# Minibinder variants against Asgard Rpo4

The target was DNA-directed RNA polymerase subunit Rpo4 from the Asgard group.

Target sequence: MPKEIISEEEVTLPQVKKLLAQRSKEGELSFQQSITLEHASTFSRLAPAASTKLVDRLLKKYEVSRAQAVQIVNIAPTTVEELKSILDARSANLTDEQMIEIVDLVIKSRS

Starting binder: MKIKEFSKEEKKEFRKLFREYEKEFLKAFREVMKKGKKATVKDRIKLDRAFQKFVIFFLFDMKN

Predicted structure:
């Protein structure tokens, strides 16, 4: 199992939902596929294109890891306090103003 | 995606980790669904982290 491929491929729920919804049209889903689709459908808050765009913007503009950017999309926080829970207390690389900006960007990206 | 070349030992370890991560994901998912509206953001963060560990093995299999 190539470690580098897995470690660089955190997934957003909107993309997982899109992928598995398409696969379900091609045939019956396995148990694991069905549970994964249910999870992604239940918690997805952005369209697939919006989720990809938001990850890219977060990585380019802010000092966040890819894991953090993907989790921001998947949780879709609407308050700074929720965002702080995602960012881990040890990572104090963002100002309060930047956190407000990120929350606003998430709110505008939600569908 | 690169074609995988795994030894028998690596395949055995892969299956063991996948079972463990699947179990952790399913437990976390059930707990959040049981709580419904009472689930906190911290509950959702825990679920997403367990999901990422599980889904990496799952999506790797799907892409092949």
């Amino acid at each position: 199992m190539p470690k580098e491929i897995i470690s660089e491929e955190e997934v957003t729920l909107p993309q997982v939902k899109k992928l598995l919804a398409q696969r379900s049209k091609e045939g019956e889903l396995s148990f694991q596929q069905s549970i994964t689709l249910e999870h992604a459908s239940t918690f997805s808050r952005l369209a697939p294109a919006a989720s990809t765009k938001l990850v890219d913007r977060l990585l380019k503009k802010y000092e966040v890891s890819r894991a953090q950017a993907v989790q921001i999309v998947n949780i879709a926080p609407t308050t700074v306090e929720e965002l702080k829970s995602i960012l881990d207390a040890r990572s104090a690389n963002l100002t309060d103003e930047q956190m407000i900006e990120i929350v606003d960007l998430v709110i505008k990206s939600r569908s | 995606m690169k074609i995988k070349e795994f030894s028998k030992e690596e395949k055995k370890e892969f299956r063991k980790l996948f079972r463990e991560y699947e179990k952790e994901f399913l437990k976390a998912f059930r707990e959040v669904m049981k709580k419904g509206k009472k689930a906190t953001v911290k509950d959702r963060i825990k679920l997403d982290r367990a999901f990422q560990k599980f889904v990496i093995f799952f999506l790797f299999d799907m892409k092949n």

All structures and binding effects described here were computed, and none was measured.

## 1. F54P and L59K

Mutating the binder's second helix with F54P and L59K gave a far poorer predicted binder. F54 had grazed the target's Q32 and T36, whereas proline held no lasting contact. K59 lay against target S7 and V11, where leucine had brushed V11 and L19. The binder also moved on the target, possibly because proline, lacking a backbone NH, disturbed the helix. The starting binder remained the working design.

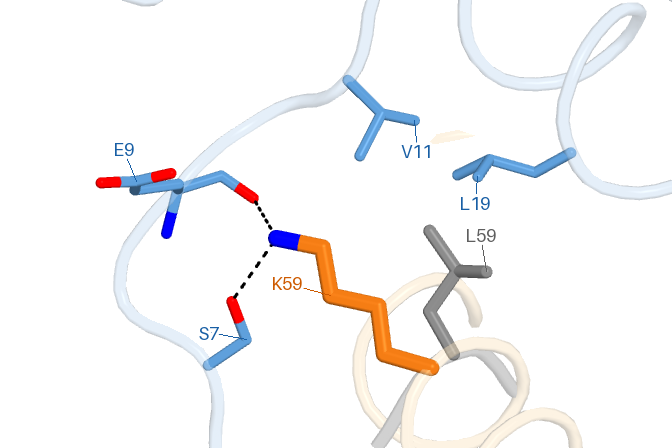
L59K beside target S7, E9, V11 and L19, with the old side chain in gray, the new one in orange and target residues in blue. Throughout, dashed lines are the polar contacts of just the one model drawn; the discussion ignores those that don't recur across predictions.

## 2. F29Y and L47Y

The variant with F29Y and L47Y was predicted to bind more weakly. In the first helix, F29 had spread across the target's I35, E38, H39 and F43. Tyrosine hydrogen-bonded to E38 but otherwise kept only I35. On the second helix, Y47 retained target H39 and lost F43. Binder M33 left F43 too, suggesting that the new hydrogen bond was a poor trade for nonpolar cover over that ring.

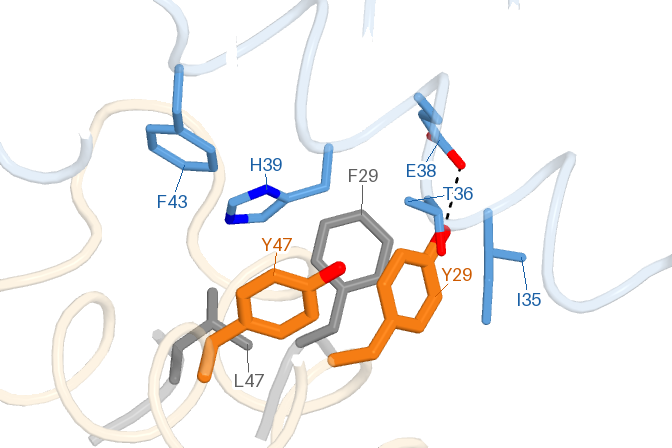
F29Y and L47Y with target I35, E38, H39 and F43.

## 3. V32L and I45F

V32L with I45F was computed to be strongly unfavorable. In the first helix, L32 touched target F43 just as valine had. In the second, I45 had rested against target I75, S85 and I86 while its backbone hydrogen-bonded to Q71. Phenylalanine touched Q71 and I86 but gave up the rest, and binder R49 lost its own bond to Q71. These losses may have contributed, although they hardly explained so large a drop.

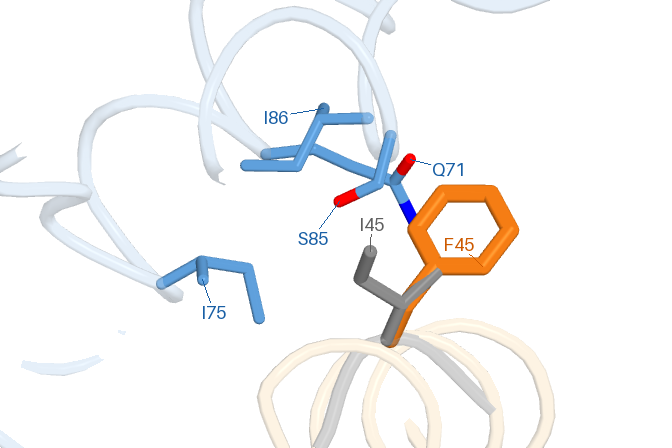
I45F among target Q71, I75, S85 and I86.

## 4. M33N, D48M and L59K

The modelled interaction got weaker with M33N, D48M and L59K. At the end of the first helix, asparagine only skimmed the target T42 and F43 that methionine had covered. On the second helix, M48 reached widely, including to target L13, H39 and F43, but could not reproduce aspartate's hydrogen bonds to Q71 and N74. Binder I45 and R49 also lost their bonds to Q71, while K59 sat against target V11. Wider nonpolar contact apparently did not make up for these losses.

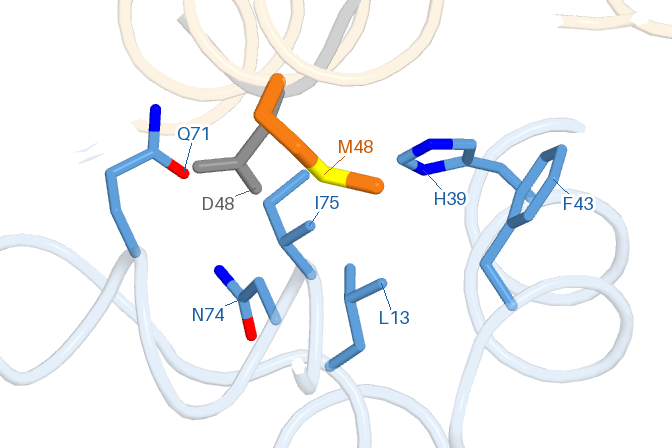
D48M with target L13, H39, F43, Q71, N74 and I75.

## 5. V41I and F58A

V41I and F58A, both in the second helix, produced a better predicted binder. The larger isoleucine kept valine's contact with target E82 and added S85. Alanine largely withdrew from target Q32, Q33 and T36, while binder F18 came against Q32. Binder R44 also no longer sat close to the like-charged target R45. A fuller fit at 41, reduced crowding at 58 or less repulsion could each have helped. This variant became the working design.

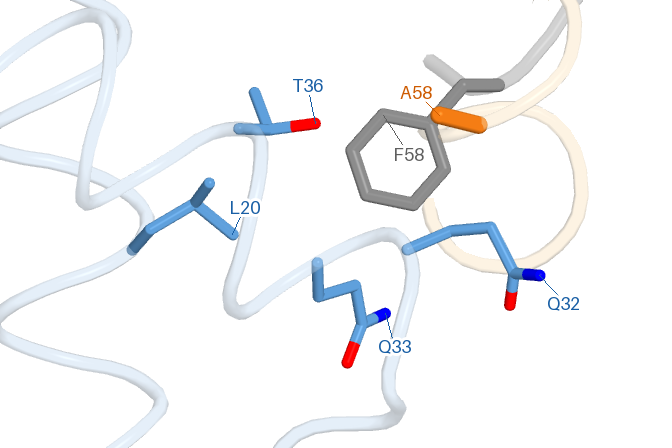
F58A facing target L20, Q32, Q33 and T36.

## 6. I45W, D48N and I56K

Adding I45W, D48N and I56K in the second helix was predicted to tighten binding. W45 lost isoleucine's contacts with target I75 and S85 but kept the backbone bond to Q71, lay against Q71 and I86, and hydrogen-bonded to the I86 backbone. The indole NH offers a donor that isoleucine and phenylalanine lack, which may explain the fit. N48 kept the bond to Q71 but not to N74.

Where I56 had made no consistent contact in the working design, lysine met target I5 and E8 and bonded to the E8 backbone, a plausible match for this acidic stretch. No mutation could be credited alone, and all three were carried into the working design.

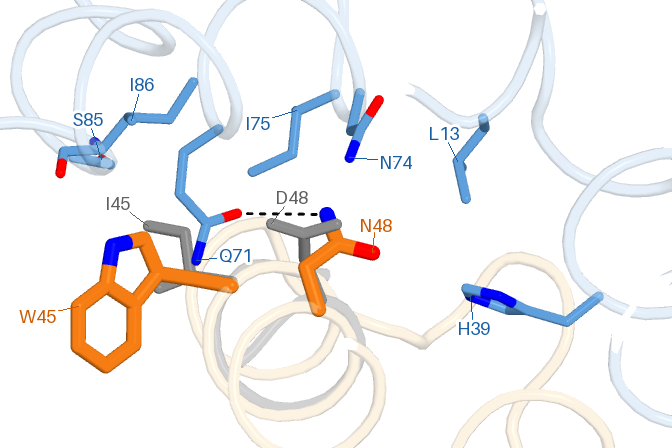
I45W and D48N with target H39, Q71, N74, I75, S85 and I86.

## 7. F14V, L17W and W45S

This variant, carrying F14V, L17W and W45S, was predicted to bind much more weakly. In the first helix, V14 lost phenylalanine's contact with target I5, while W17 reached target M1 from a previously unengaged position. S45 preserved the backbone bond to target Q71 but none of tryptophan's other contacts, and binder N48 let go of Q71. Removing large rings from two separate patches probably outweighed the ring added at 17.

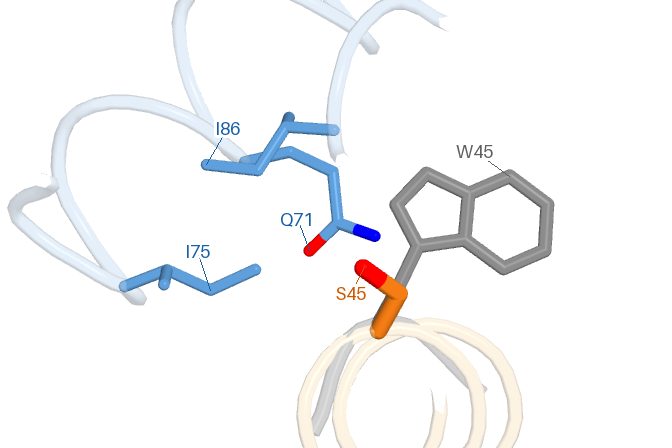
W45S near target Q71, I75 and I86.

## 8. M33H and F60I

Together, M33H and F60I were predicted to be very harmful. Histidine lost methionine's hold on target T42 and F43, and binder F29 also came away from F43. Late in the second helix, I60 still touched target I5, though binder F14 no longer did. As with M33N, a more polar side chain seemed ill suited to the surface around F43.

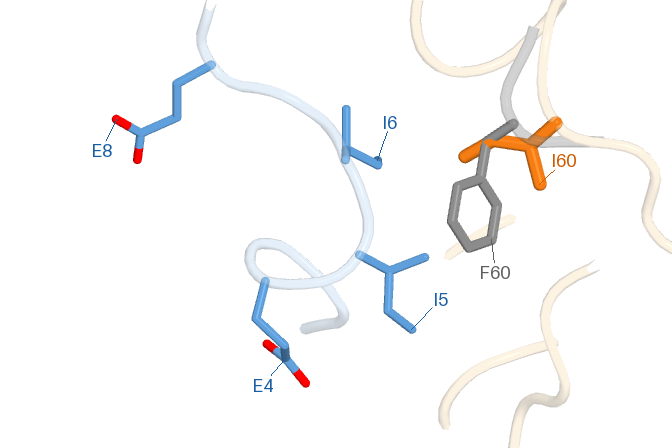
F60I alongside target E4, I5, I6 and E8.

## 9. F25L and M62L

F25L combined with M62L made a much poorer predicted binder. F25 had spanned target I35 and H39 from the first helix, and M62, in the binder's tail, had nestled among target L19, L20, R23 and Q33. The variant could not be placed reliably, so its contacts were unknown. Leucine may have lacked the ring's breadth or methionine's flexible reach.

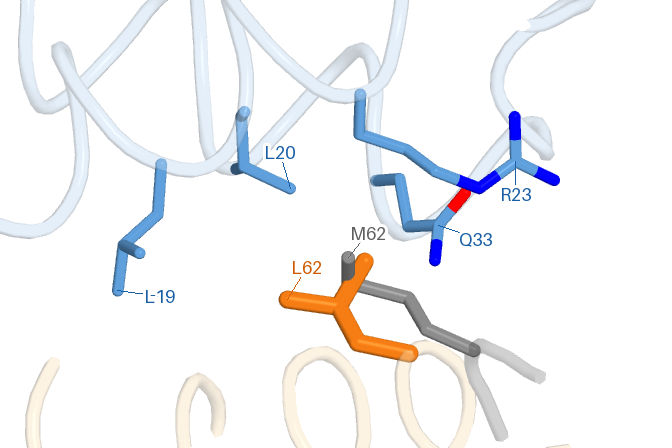
M62L with target L19, L20, R23 and Q33.

## 10. F6V, L59F and K63L

The combination of F6V, L59F and K63L was computed to be unfavorable. Near the binder's N-terminus, V6 just brushed target K3, where phenylalanine had been unengaged. F59 traded leucine's contacts with target L19 and L20 for V11. In the tail, L63 picked up L20 and a backbone bond to R23, neither of which lysine had made. Binder E13, F14 and F18 all lost target contacts, so gains at the tail may have been offset along the first helix.

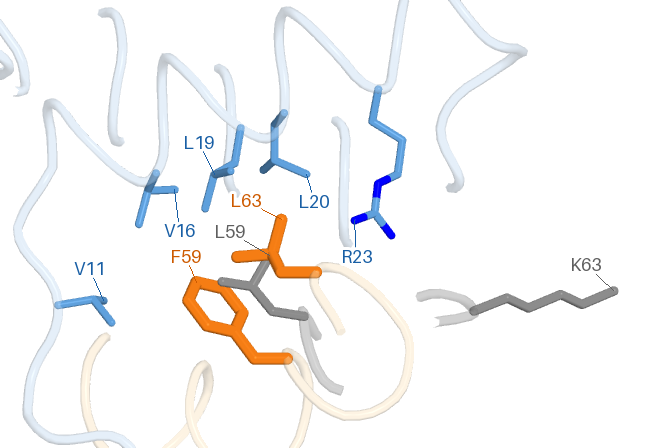
L59F and K63L among target V11, V16, L19, L20 and R23.

## 11. F51W and M62W

With F51W and M62W, the modelled interaction weakened. Midway along the second helix, W51 kept phenylalanine's contacts with target L13, T36 and H39, added V11 and V16, and hydrogen-bonded to H39. W62, however, lost the whole patch methionine had occupied, and binder F29 left target F43. The disengaged tail was a plausible cause, leaving the merit of W51 alone unresolved.

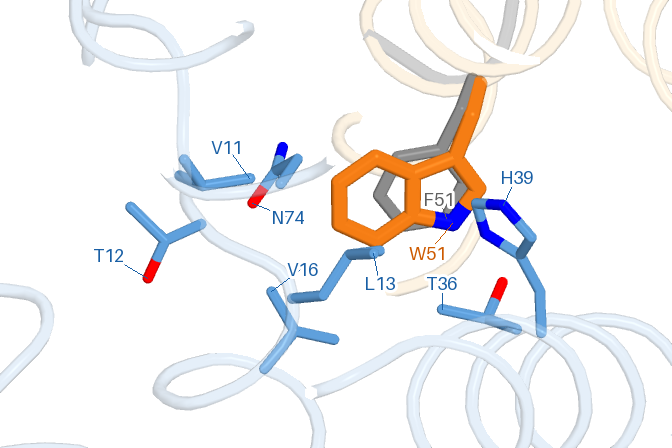
F51W surrounded by target V11, L13, V16, T36 and H39.

## 12. E13N, K42A and F54Y

Predicted binding fell sharply with E13N, K42A and F54Y. In the first helix, N13 only grazed target M1, where glutamate had touched P2. Early in the second, alanine lost lysine's hydrogen bond to the target S85 backbone, and binder I41 left I86. Y54 exchanged phenylalanine's snug contact with target Q32 and I35 for hydrogen bonds to T36 and the Q32 backbone. Those bonds may not have repaid the cost of removing water from a hydroxyl.

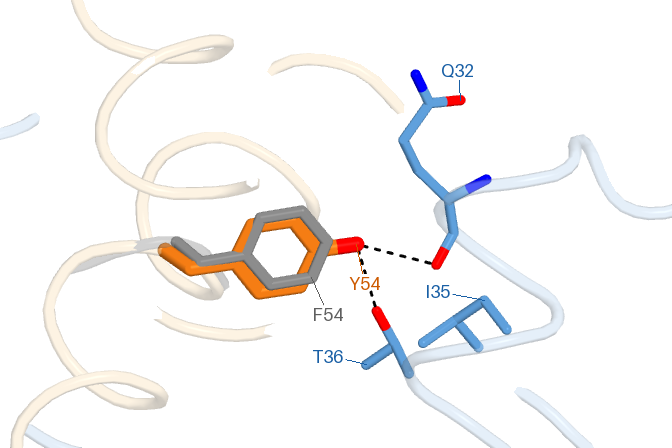
F54Y next to target Q32, I35 and T36.

## 13. E13R, F25R and L47A

A far poorer predicted binder resulted from E13R, F25R and L47A. R13 lost the contact with target P2. R25 formed a salt bridge with target E38 but abandoned I35 and H39, and A47 scarcely reached the H39 that leucine had covered. The binder settled in a different position, with its E22 no longer bonded to target Q32. The charge pair seemed a poor substitute for nonpolar bulk against this target helix.

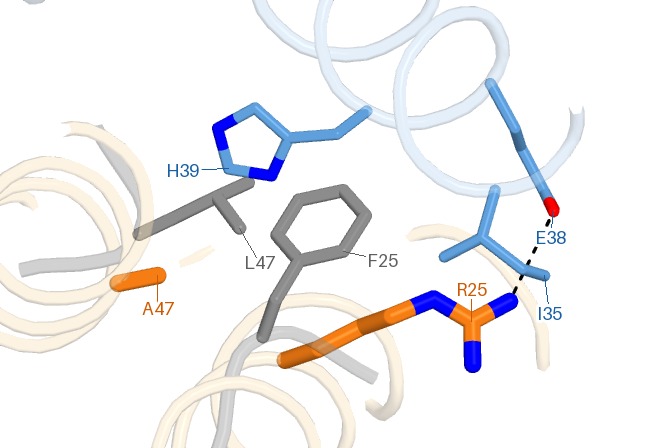
F25R and L47A with target I35, E38 and H39, the old binder overlaid on the new pose.

## 14. F6Q, W45S and R49K

F6Q, W45S and R49K were jointly predicted to be harmful. Position 6 stayed unengaged, and K49, in the second helix, skimmed target Q71 just as arginine had. S45 again kept only the backbone bond to Q71, while binder N48 lost its bond to Q71 and I41 left target I86. With so little changing at the other two sites, losing tryptophan was the likeliest explanation.

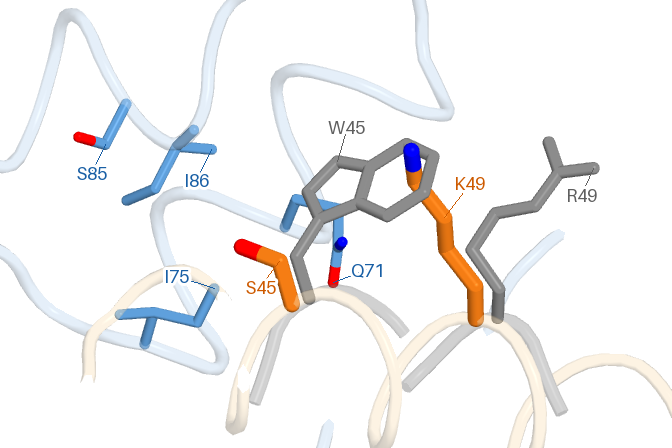
W45S and R49K near target Q71, I75, S85 and I86.

## 15. I41K, F54Y and K56L

The variant with I41K, F54Y and K56L was predicted to bind far more weakly. No dependable binding arrangement emerged, leaving only the old contacts as a guide. Lysine introduced a charge where I41 had fitted among target I75, E82, S85 and I86. Tyrosine added a hydroxyl where F54 had met target Q32 and I35, and leucine replaced the K56 that had bonded to the target E8 backbone. Any of these could have contributed.

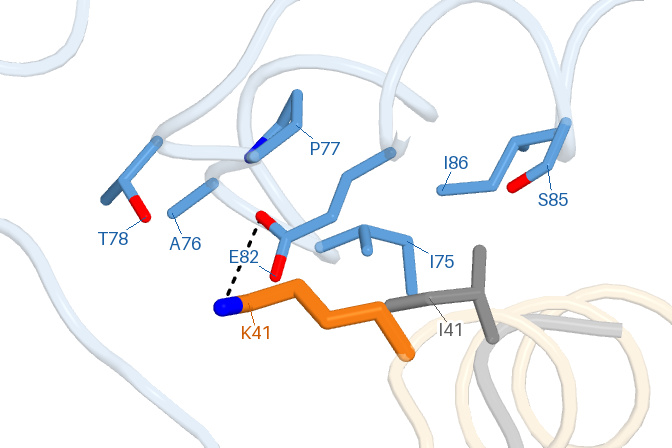
I41K with target I75, P77, E82, S85 and I86.

## 16. W45Y, L47F and M62Y

Introducing W45Y, L47F and M62Y was computed to be highly unfavorable, and the binder's placement was too uncertain to assign contacts. The mutations replaced the tryptophan at target Q71 and I86, the leucine against H39, and the methionine by L19 and L20. Rigid rings of a different shape may not have fitted these sites.

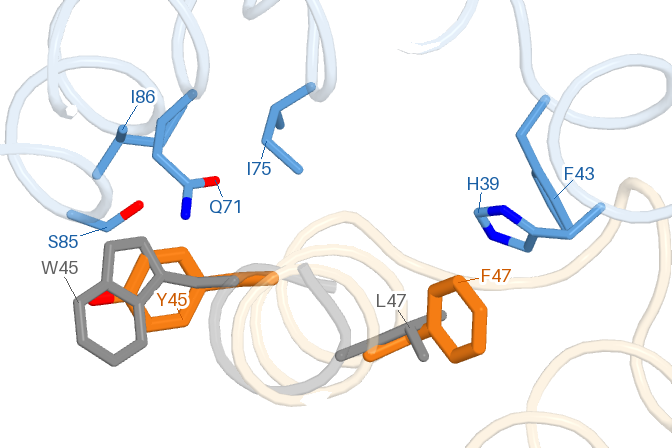
W45Y and L47F with target H39, F43, Q71, I75 and I86.

## 17. N48D, F51Y and F60R

The modelled interaction became much weaker with N48D, F51Y and F60R. D48 kept the hydrogen bond to target Q71 and regained the one to N74. Y51 retained phenylalanine's contacts and added a bond to the target T36 backbone. R60 swapped contact with target I5 for a salt bridge to E4. Binder R44 left target I75 and again approached the like-charged R45. Lost nonpolar contact and repulsion may have outweighed the new bonds, but the contacts did not clearly account for the size of the drop.

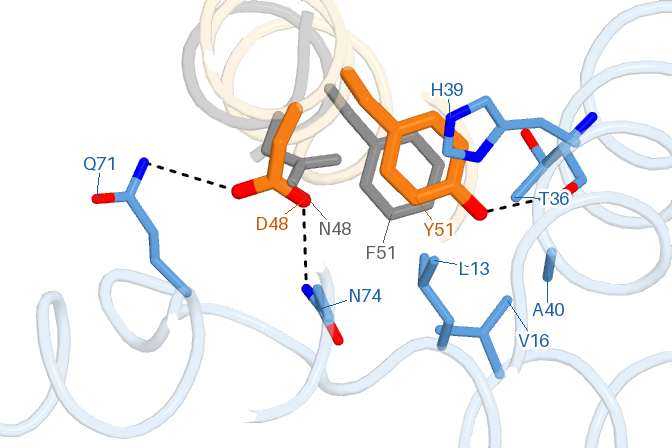
F51Y and N48D with target L13, T36, H39, Q71 and N74.

## Final design and what the target wants

The best predicted binder was variant 6, which carried V41I, I45W, D48N, I56K and F58A and had a confidently modelled interface.

Final sequence: MKIKEFSKEEKKEFRKLFREYEKEFLKAFREVMKKGKKATIKDRWKLNRAFQKFVKFALFDMKN

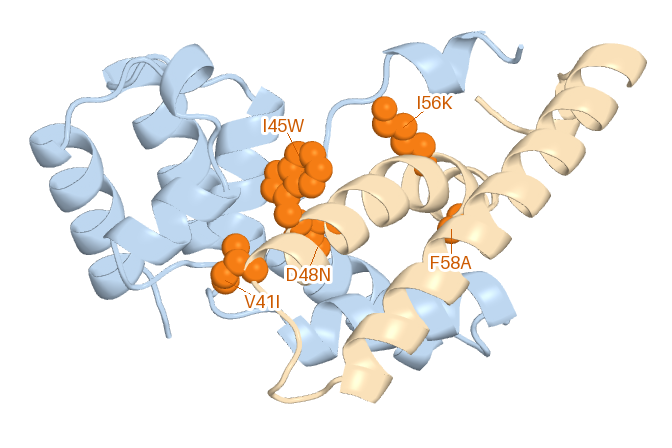
The final complex, with the target in pale blue, the binder in pale orange and side chains that differ from the start as orange spheres.

Because mutations always came in groups, preferences at single positions remained inferences. The predictions favored nonpolar cover along the target surface from Q32 to F43, supplied by binder F25, L26, F29, V32, M33, L47, F51 and F54. A small alanine sufficed at 58.

Around target Q71, I75, S85 and I86, they favored shape combined with hydrogen bonding: a branched nonpolar residue at binder 41, lysine at 42, tryptophan at 45 and a Q71 partner such as asparagine at 48. Near the target's N-terminus, they favored binder F14 and F60 against I5, with K56 reaching E8. Binder L59 and the flexible M62 covered target L19 and L20.

The predictions argued against proline within the second helix, serine at 45, polar replacements for M33 and rings at 62. Variants that uncovered target F43, or traded nonpolar contact for a tyrosine hydrogen bond or an arginine salt bridge, were consistently poorer predicted binders.